# Mutations in a nanobody against a DUF5615 domain-containing protein

The site on the target, a DUF5615 domain-containing protein, posed a problem of mixed chemistry. Aliphatic side chains on a helix lay among acidic residues and aromatic loop residues, so a binder had to cover nonpolar surface without burying polar groups unpaired.

Target sequence: MMRFLADENFNNEILRGLRRRVPDIDLTRIQDTELAGKPDTLILEWVAQHNYIVLSHDVNTMRGYFYERLNAELPVPGLFLVHEIKSVGAVIETLELIVLASDDTDWIGEIRYLPF

Starting nanobody (VHH): EVQLVESGGGLVQPGGSLRLSCAASGRTFDIVAMAWYRQAPGKGRELVAGIVRDYFTRYADSVKGRFTISRDNAKNTLYLQMNSLRPEDTAVYYCAAVGYGNYRSNVWPAGNFDYWGQGTLVTVSS

All structures and binding outcomes described here were computed by a predictive model rather than measured. Residues were numbered sequentially along each chain, not by an antibody scheme. Each variant was built on the running best and compared with it.

## V to W at position 52

Mutating V to W at position 52, in CDR2, decreased predicted affinity. Neither the starting design nor this bulkier variant had a reliable placement on the target, so contacts could not explain the result.

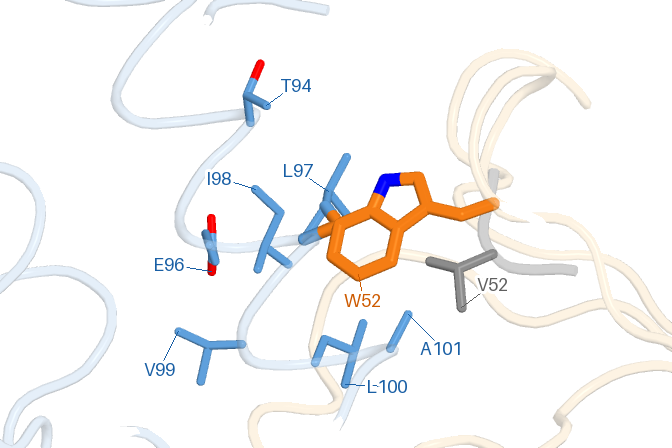
V to W at position 52, with the old side chain in gray, the new one in orange, and target residues including L97, I98 and A101 in blue. These views use one predicted model apiece and draw its polar contacts as dashes; some don't hold up in repeat predictions, and the text doesn't count them.

## Y to S at position 100 and W to I at position 108

The CDR3 mutations Y to S at position 100 and W to I at position 108 came out behind in the prediction. Two aromatic rings were removed together and the binding geometry stayed uncertain, so neither mutation could be singled out.

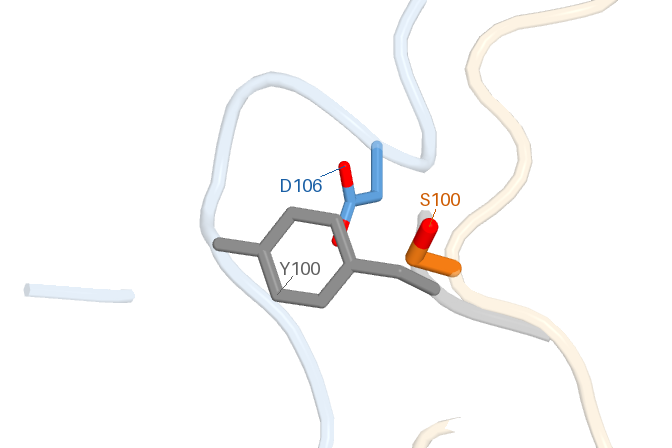
Y to S at position 100, with target D106 and the old binder laid onto the new pose.

## V to Y at position 32

With V to Y at position 32, in CDR1, the nanobody was predicted to bind more weakly. A large phenol replaced a small branched side chain, but no dependable pose showed what it met.

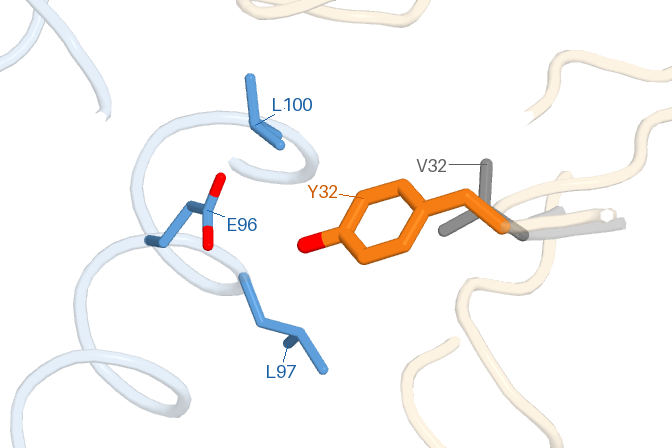
V to Y at position 32, with target E96, L97 and L100.

## R to E at position 58

The modelled interaction got weaker with R to E at position 58. This reversed a charge in CDR2, although any partners of that charge were unresolved in both designs.

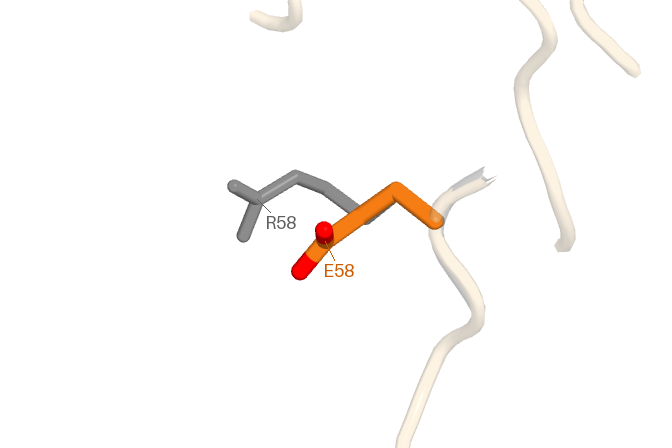
R to E at position 58, with the old binder laid onto the new pose and no target residue near enough to draw.

## R to Y at position 53

Changing R to Y at position 53, in CDR2, left predicted affinity about the same. Trading a charge for an aromatic ring did not settle the pose, and the arginine was retained.

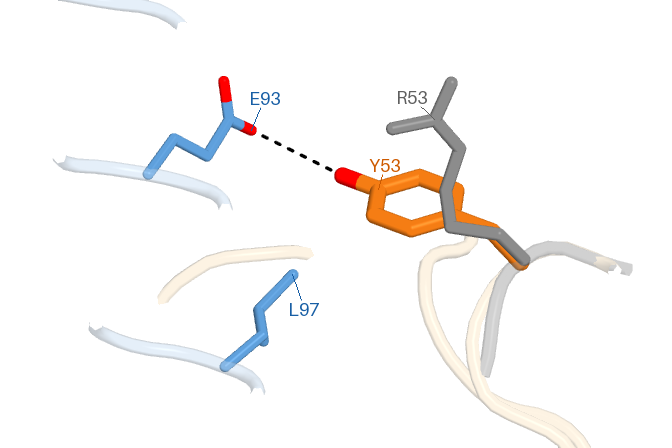
R to Y at position 53, with target E93 and L97 and the old binder laid onto the new pose.

## F to V at position 56 and S to K at position 105

Together, F to V at position 56 and S to K at position 105 were predicted to destabilize the complex. CDR2 lost nonpolar bulk while CDR3 gained a charge, and the uncertain placement left the cause open.

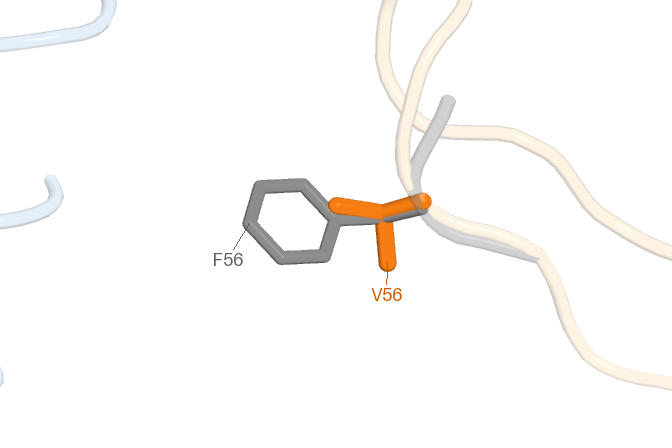
F to V at position 56, with the old binder laid onto the new pose and no target residue within drawing range.

## R to T at position 58 and N to I at position 106

Predicted affinity decreased with R to T at position 58 and N to I at position 106. These β-branched replacements in CDR2 and CDR3 yielded no trustworthy contacts to interpret. The starting design remained the running best.

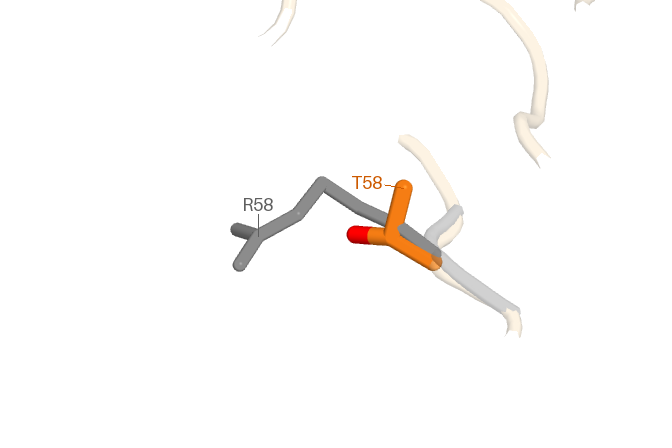
R to T at position 58, with the old binder laid onto the new pose and no target residue close enough to show.

## F to L at position 56

The variant with F to L at position 56 was predicted to bind far more tightly and became the running best. The nanobody now took a defined position, with its CDR2 residue L56 nestled against target L97, I98 and W107. Leucine probably fitted this nonpolar patch between helix and loop better than a rigid phenyl ring. The shorter valine might not have reached as far, though it had been tried only alongside another mutation.

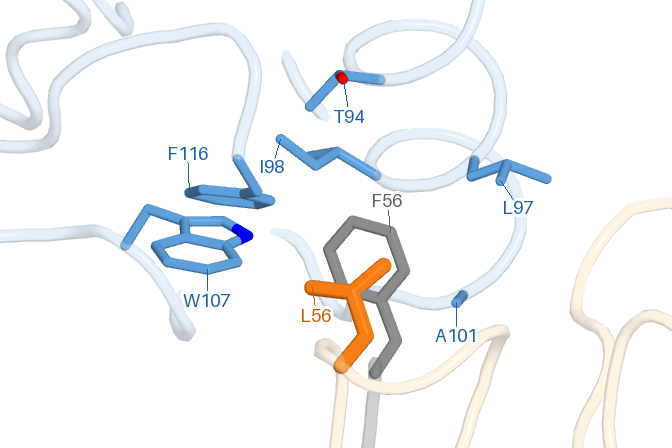
F to L at position 56, with target residues including L97, I98, W107 and F116.

## Y to F at position 55 and W to I at position 108

Combining Y to F at position 55 with W to I at position 108 made the modelled interaction much weaker. In the running best, Y55 of CDR2 rested against target F116, while W108 of CDR3 covered target A101 and hydrogen-bonded to its backbone. The variant could no longer be placed reliably. An isoleucine side chain cannot donate that bond, which offered one explanation, but the effect of removing the tyrosine hydroxyl was not isolated.

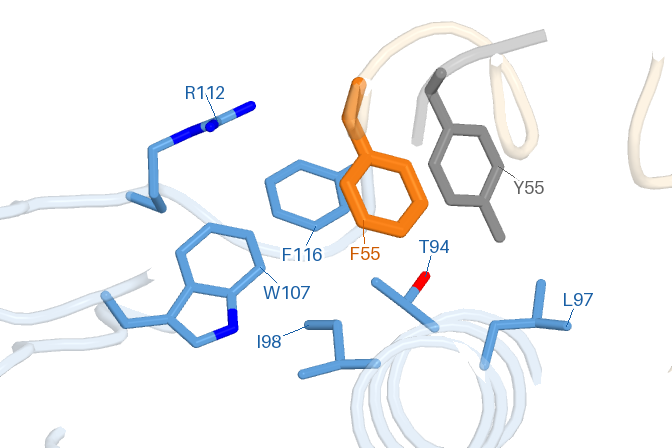
Y to F at position 55, with target residues including I98, W107 and F116.

## N to I at position 106

On its own, N to I at position 106 came out behind the running best in the prediction. Both side chains only grazed target L100, so the contacts did not account for the loss.

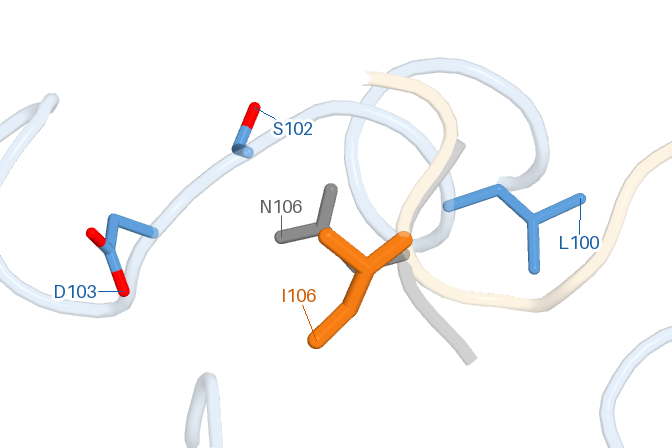
N to I at position 106, with target L100, S102 and D103.

## S to Y at position 105 and V to I at position 107

Predicted affinity increased with S to Y at position 105 and V to I at position 107, and both CDR3 mutations were carried forward. Binder S105 had only brushed target L100, whereas Y105 lay against target M1, V99 and L100. Binder I107 kept the valine's main-chain hydrogen bond with target L100 and its contact with target A101, and added packing against that leucine. The larger side chains probably buried more nonpolar surface, although their separate contributions were unknown.

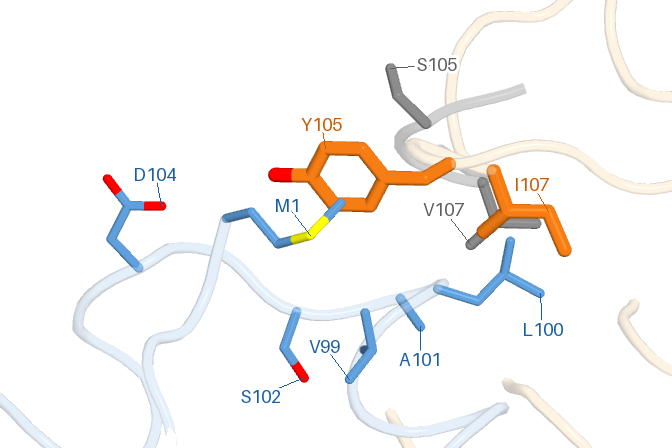
S to Y at position 105 and V to I at position 107, with target residues including M1, V99, L100 and A101.

## Y to F at position 105

The variant with Y to F at position 105 came out about level in the prediction and was not adopted. Binder F105 still met target M1 but no longer V99 or L100, and binder R53 lost its packing against target L97. The result suggested that neither the hydroxyl nor these contacts were decisive in this design.

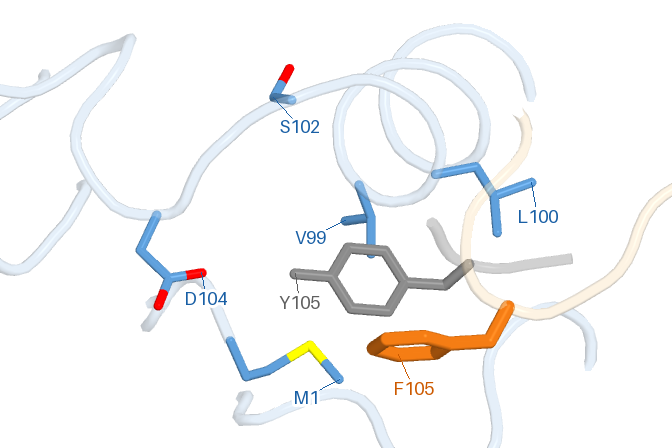
Y to F at position 105, with target residues including M1, V99 and L100.

## Y to W at position 100 and Y to F at position 105

Pairing Y to W at position 100 with Y to F at position 105 was predicted to destabilize the complex. Binder Y100 had hydrogen-bonded to target R21 and E96, whereas W100 lay against target E93, E96 and L97 without those bonds. Binder F105 made no persistent contact, and binder R53 again lost its packing against target L97. Because F105 alone had been about neutral, the tryptophan was the likelier cause, by itself or in combination. Tyrosine's hydroxyl can both donate and accept hydrogen bonds, which suits an arginine and glutamate pair, while the indole NH can only donate.

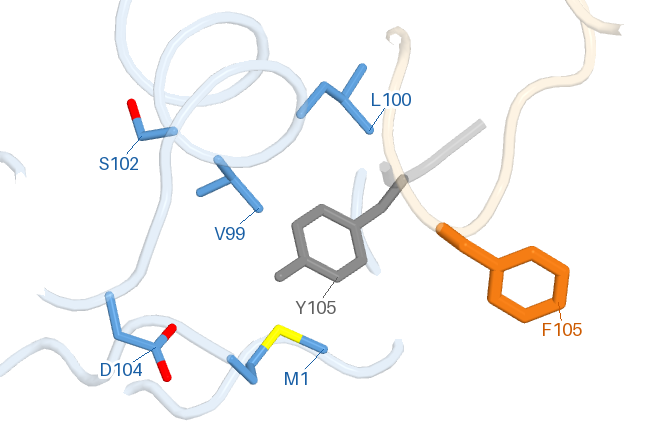
Y to F at position 105, with target M1, V99, L100, S102 and D104.

## R to Y at position 58

Predicted affinity decreased sharply with R to Y at position 58. Binder R58 had formed salt bridges with D103 and D106 in a target loop, and the variant had no well-defined pose. A neutral ring could not balance these carboxylates, which suggested that the charge pairing helped to anchor the nanobody.

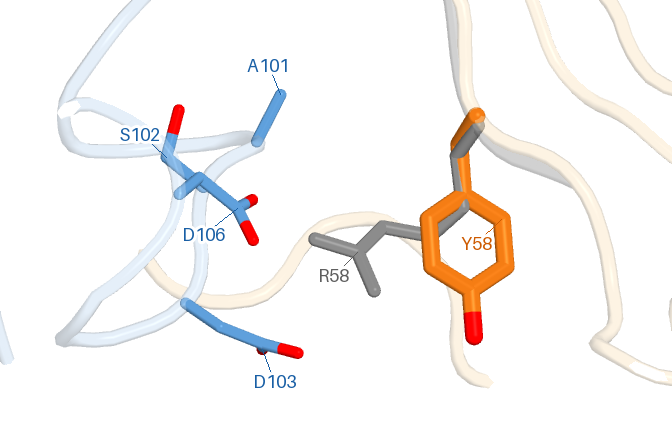
R to Y at position 58, with the variant laid onto the earlier design's pose beside target A101, S102, D103 and D106.

## Y to L at position 103

The modelled interaction got stronger with Y to L at position 103, and this variant became the running best. The CDR3 tyrosine had contacted target E96 and L100, while the leucine met only target L100. Binder Y105 also gained a hydrogen bond to the backbone of target M1. The smaller aliphatic side chain may have matched the target leucine better and allowed the loop to settle.

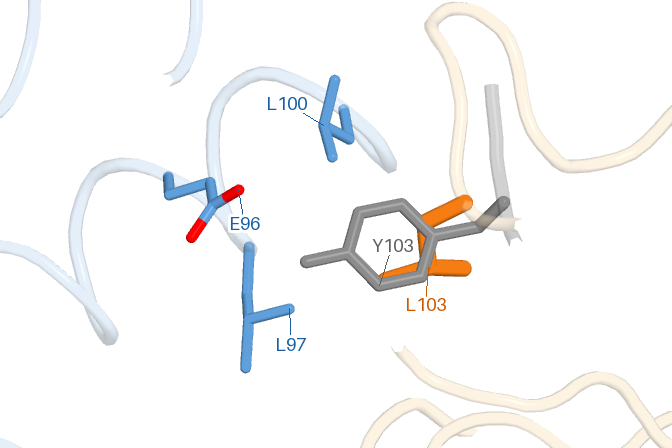
Y to L at position 103, with target E96, L97 and L100.

## W to I at position 108

With W to I at position 108 alone, the nanobody was predicted to bind far more weakly. Isoleucine made no lasting contact, forfeiting both the packing and the hydrogen bond at target A101. Binder I107 also lost its main-chain bond and packing with target L100, and binder Y105 lost its bond to target M1. A new contact between binder V52 and target A101 did not compensate. The tryptophan therefore appeared to hold this stretch of CDR3 against the helix.

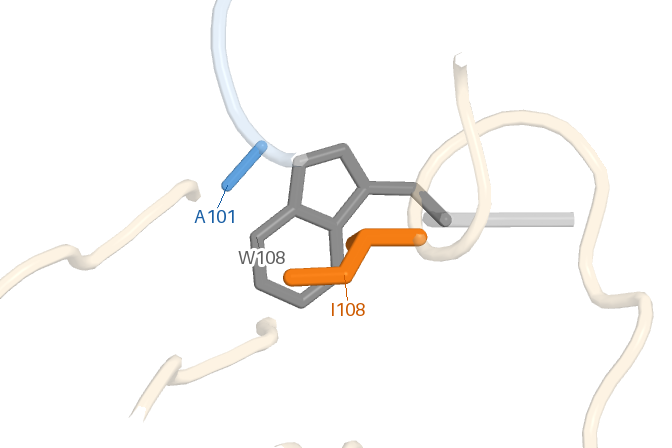
W to I at position 108, with target A101.

## R to G at position 53

The mutation R to G at position 53 came out far behind in the prediction. Binder R53 had formed a salt bridge with target E93 and lain against target L97, and glycine did neither. Binder L56 exchanged its contact with target L97 for one with A101, and binder Y100 lost its bonds to target R21 and E96. Removing the side chain probably loosened the surrounding interface. Tyrosine had been tolerated here, but in a design with no settled pose, so the roles of bulk and charge remained unresolved.

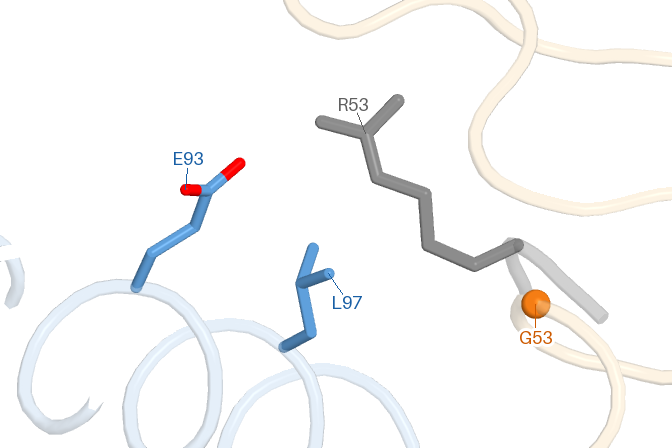
R to G at position 53, with target E93 and L97.

## The resulting design and the target's preferences

The best design carried F to L at position 56, Y to L at position 103, S to Y at position 105 and V to I at position 107. It was predicted to bind far more tightly than the starting design, and its interface was modelled with moderate confidence.

Final sequence: EVQLVESGGGLVQPGGSLRLSCAASGRTFDIVAMAWYRQAPGKGRELVAGIVRDYLTRYADSVKGRFTISRDNAKNTLYLQMNSLRPEDTAVYYCAAVGYGNLRYNIWPAGNFDYWGQGTLVTVSS

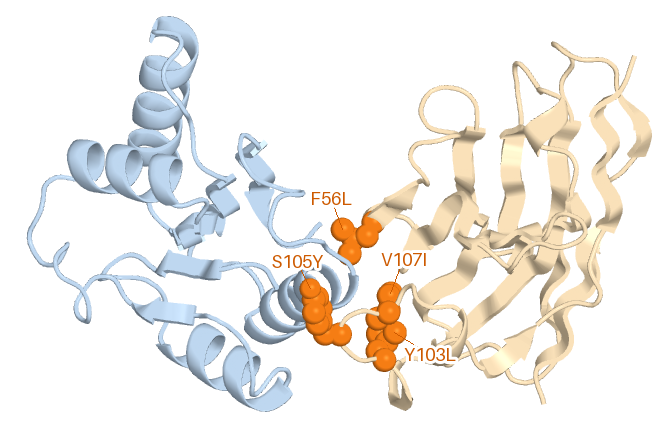
The whole final complex, with the target in pale blue, the binder in pale orange and side chains that differ from the start as orange spheres.

The predictions favored a closely fitted nonpolar core. Binder L56 lay against target L97, I98, W107 and F116, supported by binder V32, V52 and Y55. Around target L100, they favored leucine at binder position 103 and an aromatic residue at 105 together with isoleucine at 107.

Around that core, the predictions favored matched polar partners: binder R58 for target D103 and D106, binder R53 for target E93, binder Y100 for target R21 and E96, and binder W108 for the backbone of target A101. They argued against phenylalanine at binder position 56, isoleucine at 106 or 108, glycine at 53, and losing the positive charge at 58.